# Fitting a nanobody to an ACT domain-containing protein

This site poses a mixed chemical problem. Its strands and loops set aromatic and aliphatic side chains among amides and charges of both signs, so a binder must cover greasy patches without leaving nearby polar groups stranded. The target is an ACT domain-containing protein from Anaerosphaera, and the binder is a nanobody. All structures and changes in binding described here come from computation, not experiment.

Target sequence: MVKQLTVFIENKPGSLHKVTEILGKNNINTVTFSLADTTDFGLLRMIVSDPERARECLKGELISTHLNDVIVVQTDRTSESMFKLVSACKDYNIQYMYVWSSRGEATGVVLKVTEGEEAEKLLKDLGFKVLNEKEAYLL

Starting nanobody: QVQLVESGGGLVQAGGSLRLSCAASGFTVKDYDMYWYRQAPGKEREWVAAIFDDTGMTEYADSVKGRFTISRDNAKNTVYLQMNSLKPEDTAVYYCYVELLGPYWGQGTQVTVSA

Residues are numbered sequentially along each chain, without an antibody numbering scheme. At the start, the binder's Tyr35, Trp47, Ala50 and Phe52 surround target Phe8, while its CDR1 and CDR3 loops meet target Gln95. Each design is made from, and compared with, the best so far, called the reference.

## 1. M57E and L100F

Together, M57E and L100F are expected to leave binding about as it is. In CDR2, Glu57 rests against target His66, as methionine does. In CDR3, Leu100 only grazes target Gln95, whereas Phe100 lies against target Asn93, and binder Tyr32 gains a hydrogen bond to that asparagine. The added contacts bring no clear benefit, so the reference stays.

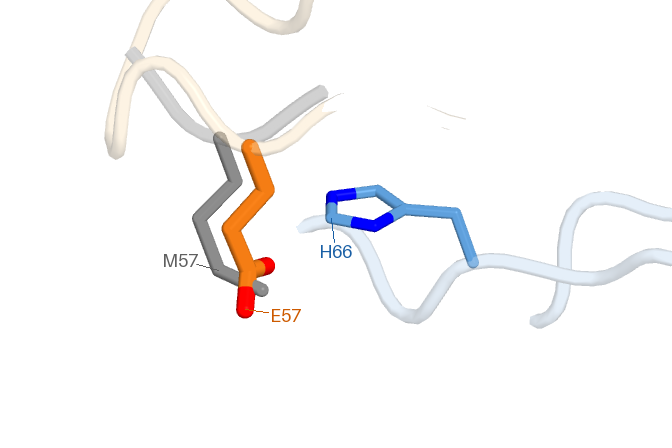
M57E beside target His66, with the old side chain gray, the new one orange and target residues blue. In every panel, a dashed line is a polar contact in that particular model; the discussion ignores those that don't recur across predictions.

## 2. D33L and Y35D

If D33L and Y35D are made, predicted binding is far poorer. In the reference, these CDR1 positions supply a backbone hydrogen bond from Asp33 to target Gln95 and a tyrosine ring against target Phe8 and Leu43. The variant has no reliable modelled placement. A carboxylate is plausibly a poor cover for that greasy patch, but either replacement could be responsible. Neither is kept.

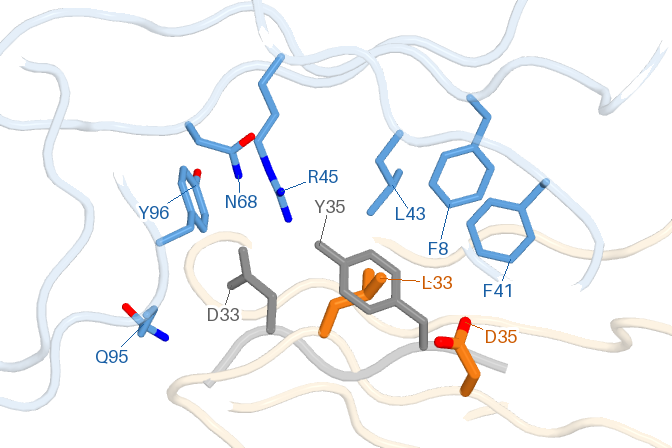
D33L and Y35D with target Phe8, Leu43, Arg45 and Gln95.

## 3. D33F and E59T

For the D33F and E59T variant, the modelled interface binds far worse, with no dependable binding arrangement. In the reference, Asp33 bonds to target Gln95 through backbone, and Glu59 in CDR2 merely brushes target Thr65 and His66. A bulky ring at 33 might crowd the interface, though the pair does not isolate this. Both are dropped.

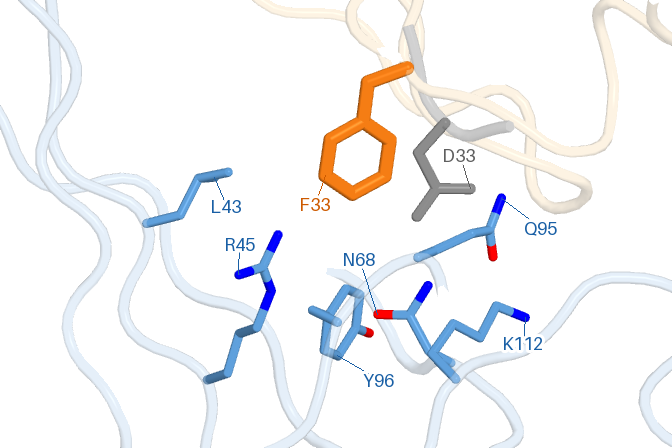
D33F with target Leu43, Arg45, Gln95 and Tyr96.

## 4. D31K and Y32Q

Against the reference, the D31K and Y32Q variant is predicted to bind tighter. In CDR1, Asp31 touches target Thr114 and makes a backbone hydrogen bond to target Gln95; Lys31 instead forms a salt bridge with Glu115 in a target loop. Gln32 keeps the tyrosine's contact with Gln95 and adds a hydrogen bond. Both new pairings are chemically complementary, and the credit cannot be divided. This design becomes the reference.

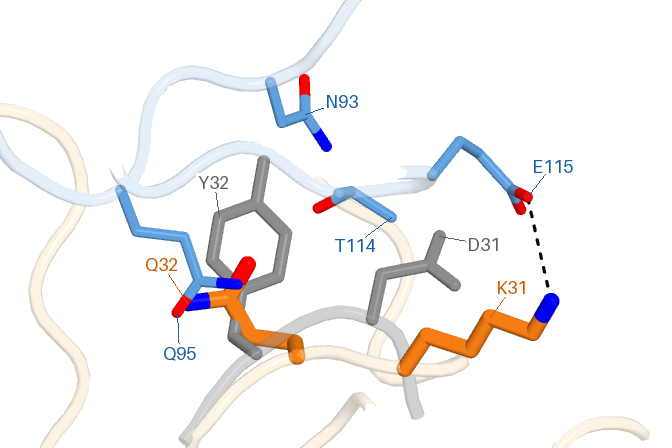
D31K and Y32Q with target Asn93, Gln95, Thr114 and Glu115.

## 5. F52L and L101I

F52L with L101I is expected to weaken binding greatly, leaving the nanobody's position uncertain. In the reference, Phe52 in CDR2 sits against target Phe8, His66 and Asn68. Leu101 in CDR3 touches target Ile94 and Met97, and its backbone bonds to that of target Gln95. Both replacements stay hydrophobic, so shape may matter: one removes a flat ring, and the other adds a branch near the backbone. The reference stands.

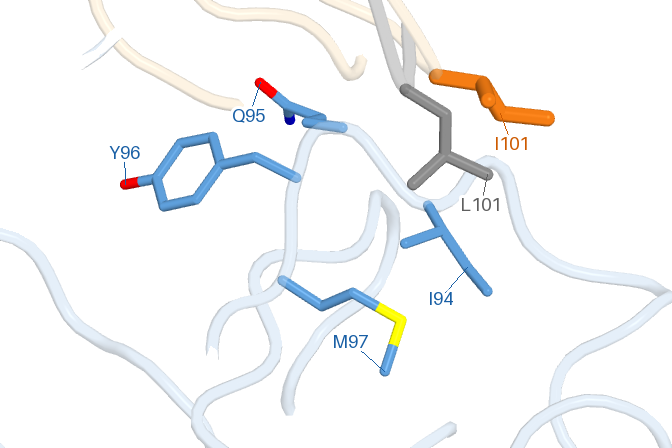
L101I, laid onto the earlier design's pose, with target Ile94, Gln95, Tyr96 and Met97.

## 6. E99T

If E99T is made, binding is likely to be much poorer. Glu99 in CDR3 forms a salt bridge with target Arg45 and leans on target Tyr96. Threonine is short and neutral, and makes only glancing contact with either. This lone replacement suggests that pairing the arginine with an acid matters greatly. Glu99 stays.

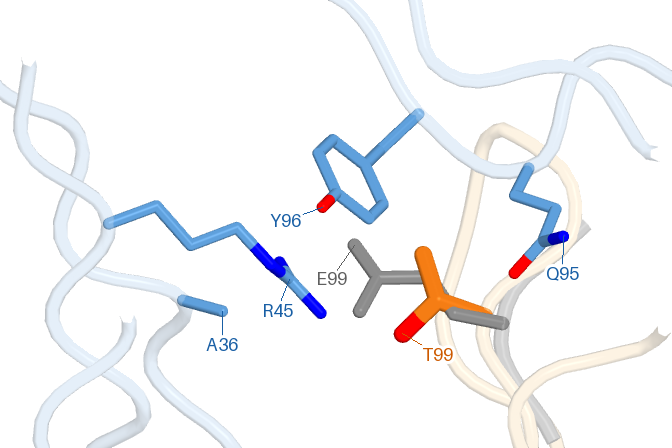
E99T with target Arg45, Gln95 and Tyr96.

## 7. Y97K

For the Y97K variant, the interface is computed to bind worse. Tyr97, at the base of CDR3, lies against target Thr38 and Phe41, while lysine finds no lasting contact. A flexible, charged chain probably cannot replace the broad surface of a ring here, and the tyrosine is retained.

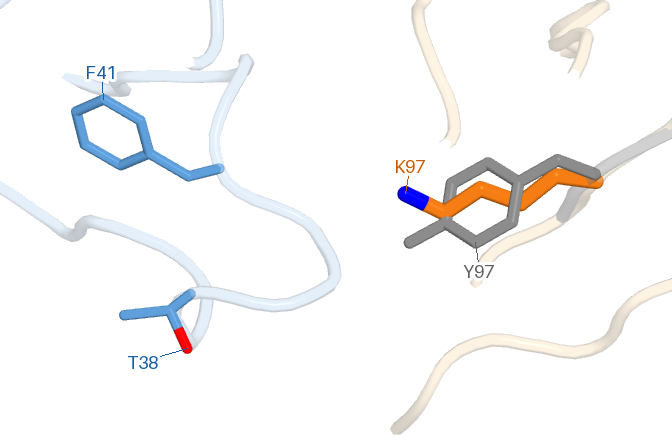
Y97K with target Thr38 and Phe41.

## 8. D53S

Compared with the reference, the D53S variant has weaker predicted binding. Asp53 in CDR2 forms a salt bridge with target Lys112, whereas serine only skims Lys112 and Gln95. Loss of the charge pair is the likely cost, and the replacement is discarded.

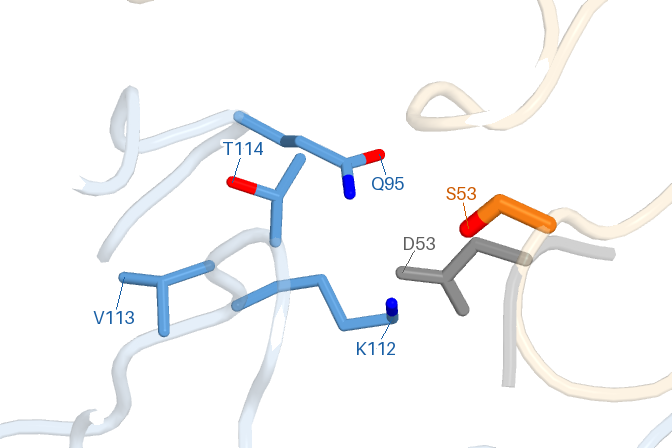
D53S with target Gln95, Lys112, Val113 and Thr114.

## 9. Q32E

Q32E is expected to weaken binding. Glutamate preserves glutamine's contact and hydrogen bond with target Gln95, but neighboring binder Asp33 loses its backbone hydrogen bond to that residue. Placing two acids side by side may unsettle CDR1. Gln32 remains.

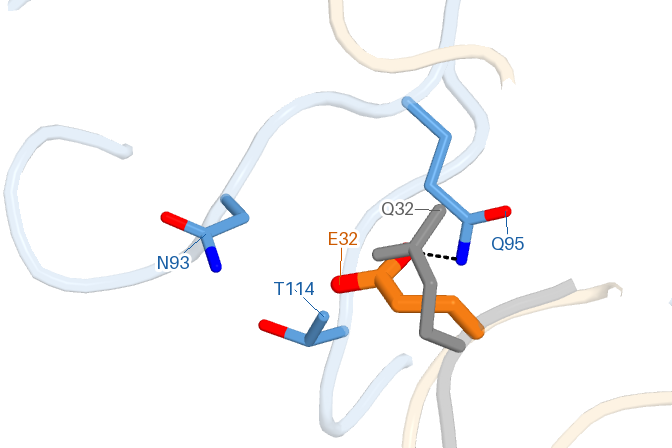
Q32E with target Asn93, Gln95 and Thr114.

## 10. D53E

If D53E is made, modelled binding is poorer. The salt bridge to target Lys112 survives, yet binder Gln32 loses its hydrogen bond to target Gln95. The extra methylene may shift the neighboring loops. Together with D53S, this suggests that both charge and length count at 53, so aspartate stays.

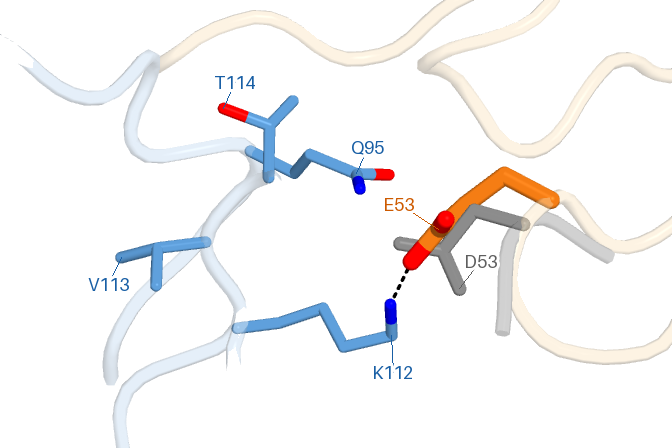
D53E with target Gln95, Lys112, Val113 and Thr114.

## 11. D33S and E59F

For the D33S and E59F variant, the interface is predicted to bind far worse, and no trustworthy complex emerges. In the reference, Asp33 touches target Gln95 and bonds to it through backbone, while Glu59 touches and hydrogen-bonds to target His66. Phenylalanine cannot supply the latter bond. Serine could in principle keep a backbone bond, so these contacts do not explain why designs that replace Asp33 fare so poorly. Neither replacement is kept.

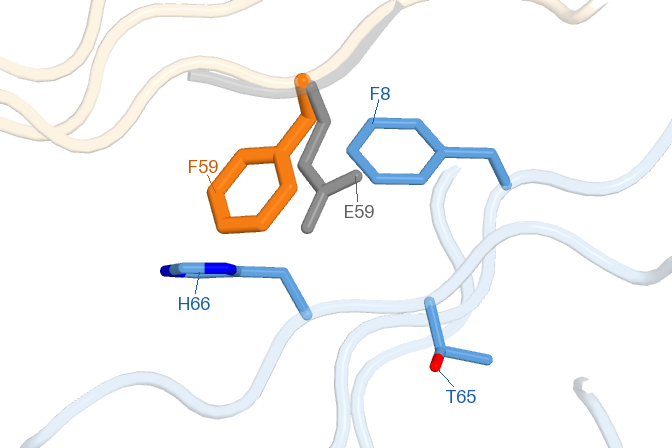
E59F, laid onto the earlier design's pose, with target Phe8, Thr65 and His66.

## 12. L100Q

Set against the reference, the L100Q variant is predicted to bind tighter. Leu100 scarcely reaches target Ile94 and Gln95. Glutamine hydrogen-bonds to Asn93 in a target loop, and binder Gln32 gains a bond to the same residue. Amides both donate and accept hydrogen bonds, which probably suits this polar spot better than leucine's hydrocarbon does. This is the new reference.

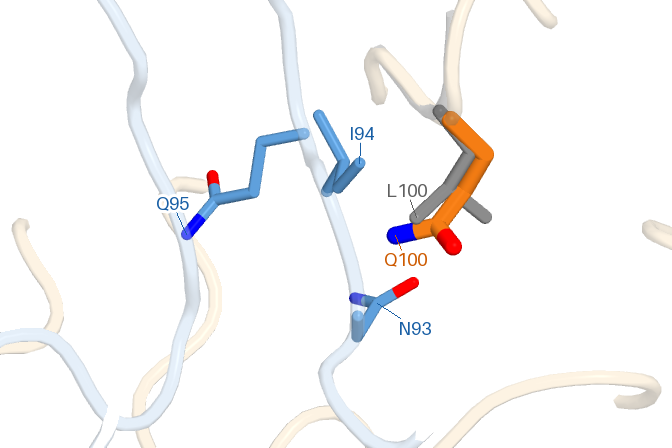
L100Q with target Asn93, Ile94 and Gln95.

## 13. E59R and L101R

E59R with L101R is expected to weaken binding sharply, and the variant cannot be placed reliably. In the reference, Glu59 forms a salt bridge with target Arg55 as well as bonding to target His66, and Leu101 lies along target Ile94, Gln95 and Met97. Arginine at 59 would face a like charge, a plausible penalty, although arginine at 101 may also contribute. Both are dropped.

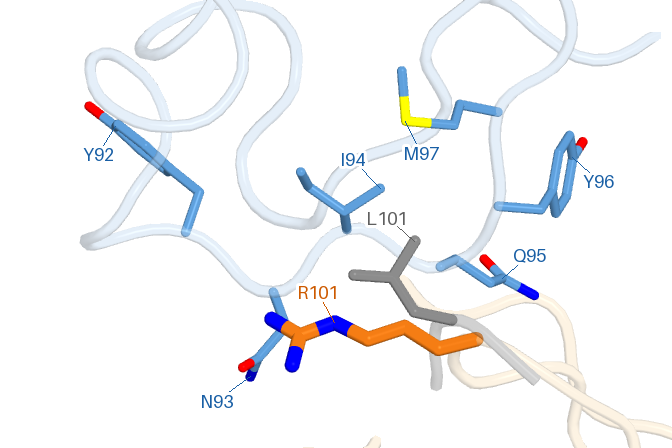
L101R with target Asn93, Ile94, Gln95, Tyr96 and Met97.

## 14. F52D

If F52D is made, binding is likely to be far poorer, with no convincing modelled complex. The replacement swaps the ring that meets target Phe8, His66 and Asn68 for a small carboxylate. Because it is made alone, it implicates position 52 directly, and it fits the idea that the earlier F52L also removed a valuable aromatic surface. Phe52 stays.

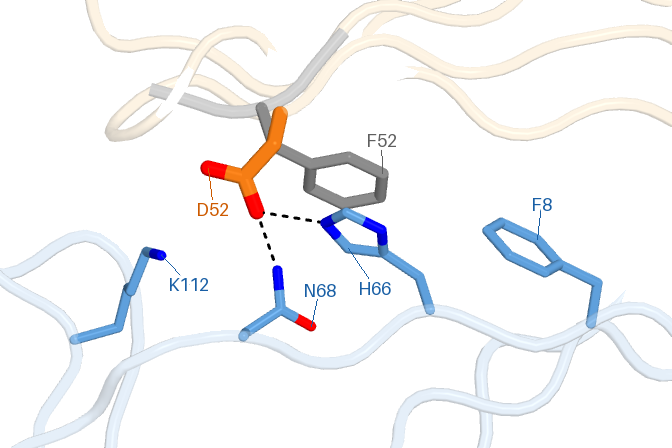
F52D with target Phe8, His66, Asn68 and Lys112.

## 15. E99D and L101E

For the E99D and L101E variant, the modelled interface binds better. Asp99 preserves the salt bridge with target Arg45 and adds contact with target Tyr96. Glu101 gives up target Met97 but keeps the Ile94 contact and the backbone pairing with Gln95. Binder Asp33 loses some contact with Gln95. The shorter acid at 99 may fit more snugly, but the contacts do not fully explain the gain or assign it to either replacement. Both are carried forward.

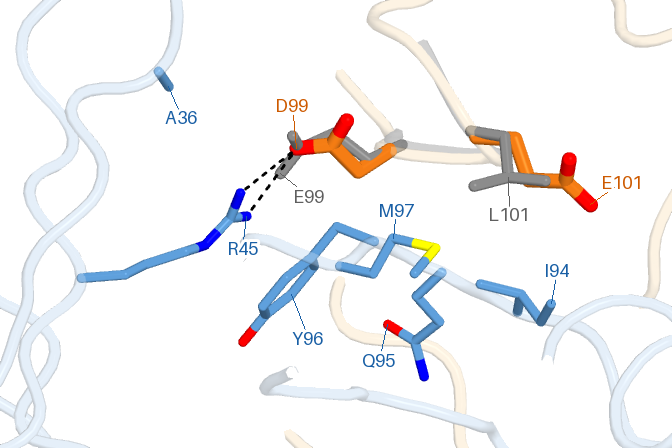
E99D and L101E with target Arg45, Ile94, Gln95, Tyr96 and Met97.

## What this target wants

The best design is that last one, which carries D31K, Y32Q, E99D, L100Q and L101E. Its modelled interface is confident, and it is predicted to bind far better than the start.

Final nanobody: QVQLVESGGGLVQAGGSLRLSCAASGFTVKKQDMYWYRQAPGKEREWVAAIFDDTGMTEYADSVKGRFTISRDNAKNTVYLQMNSLKPEDTAVYYCYVDQEGPYWGQGTQVTVSA

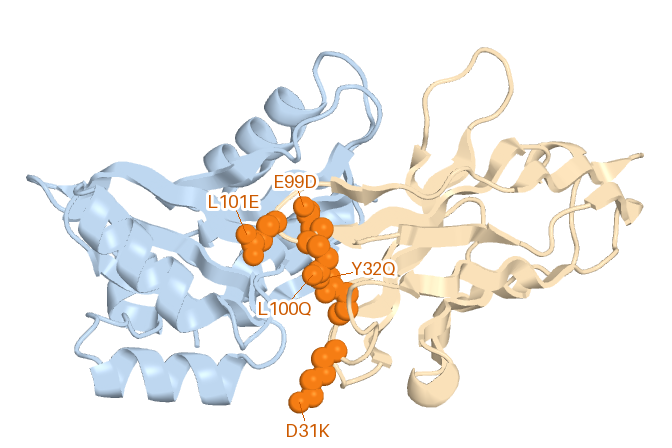
The final complex, with the target pale blue, the binder pale orange and side chains that differ from the start as orange spheres.

The predictions favor aromatic cover for the target's exposed rings. Binder Phe52, Tyr35 and Trp47 meet target Phe8, while binder Tyr97, Tyr37 and Trp105 meet target Phe41. Of these, only 52 and 97 are tested alone.

They also favor matched charges: an acid at binder 99 for target Arg45, binder Lys31 for target Glu115, and binder Glu59 for target Arg55. Aspartate is preferred at binder 53, although its salt bridge to target Lys112 is not evident in the final model.

Around target Asn93 and Gln95, the predictions favor neutral amides at binder 32 and 100, with backbone hydrogen bonds from binder 33 and 101. Position 101 need not be hydrophobic. Asp33 is safest left in place, though it is only ever replaced alongside another residue.

They argue against trading the rings at 52 or 97 for charged side chains, removing the acid at 99, or putting an acid at 32. Even a conservative replacement can cost predicted binding by disturbing a neighbor's hydrogen bond.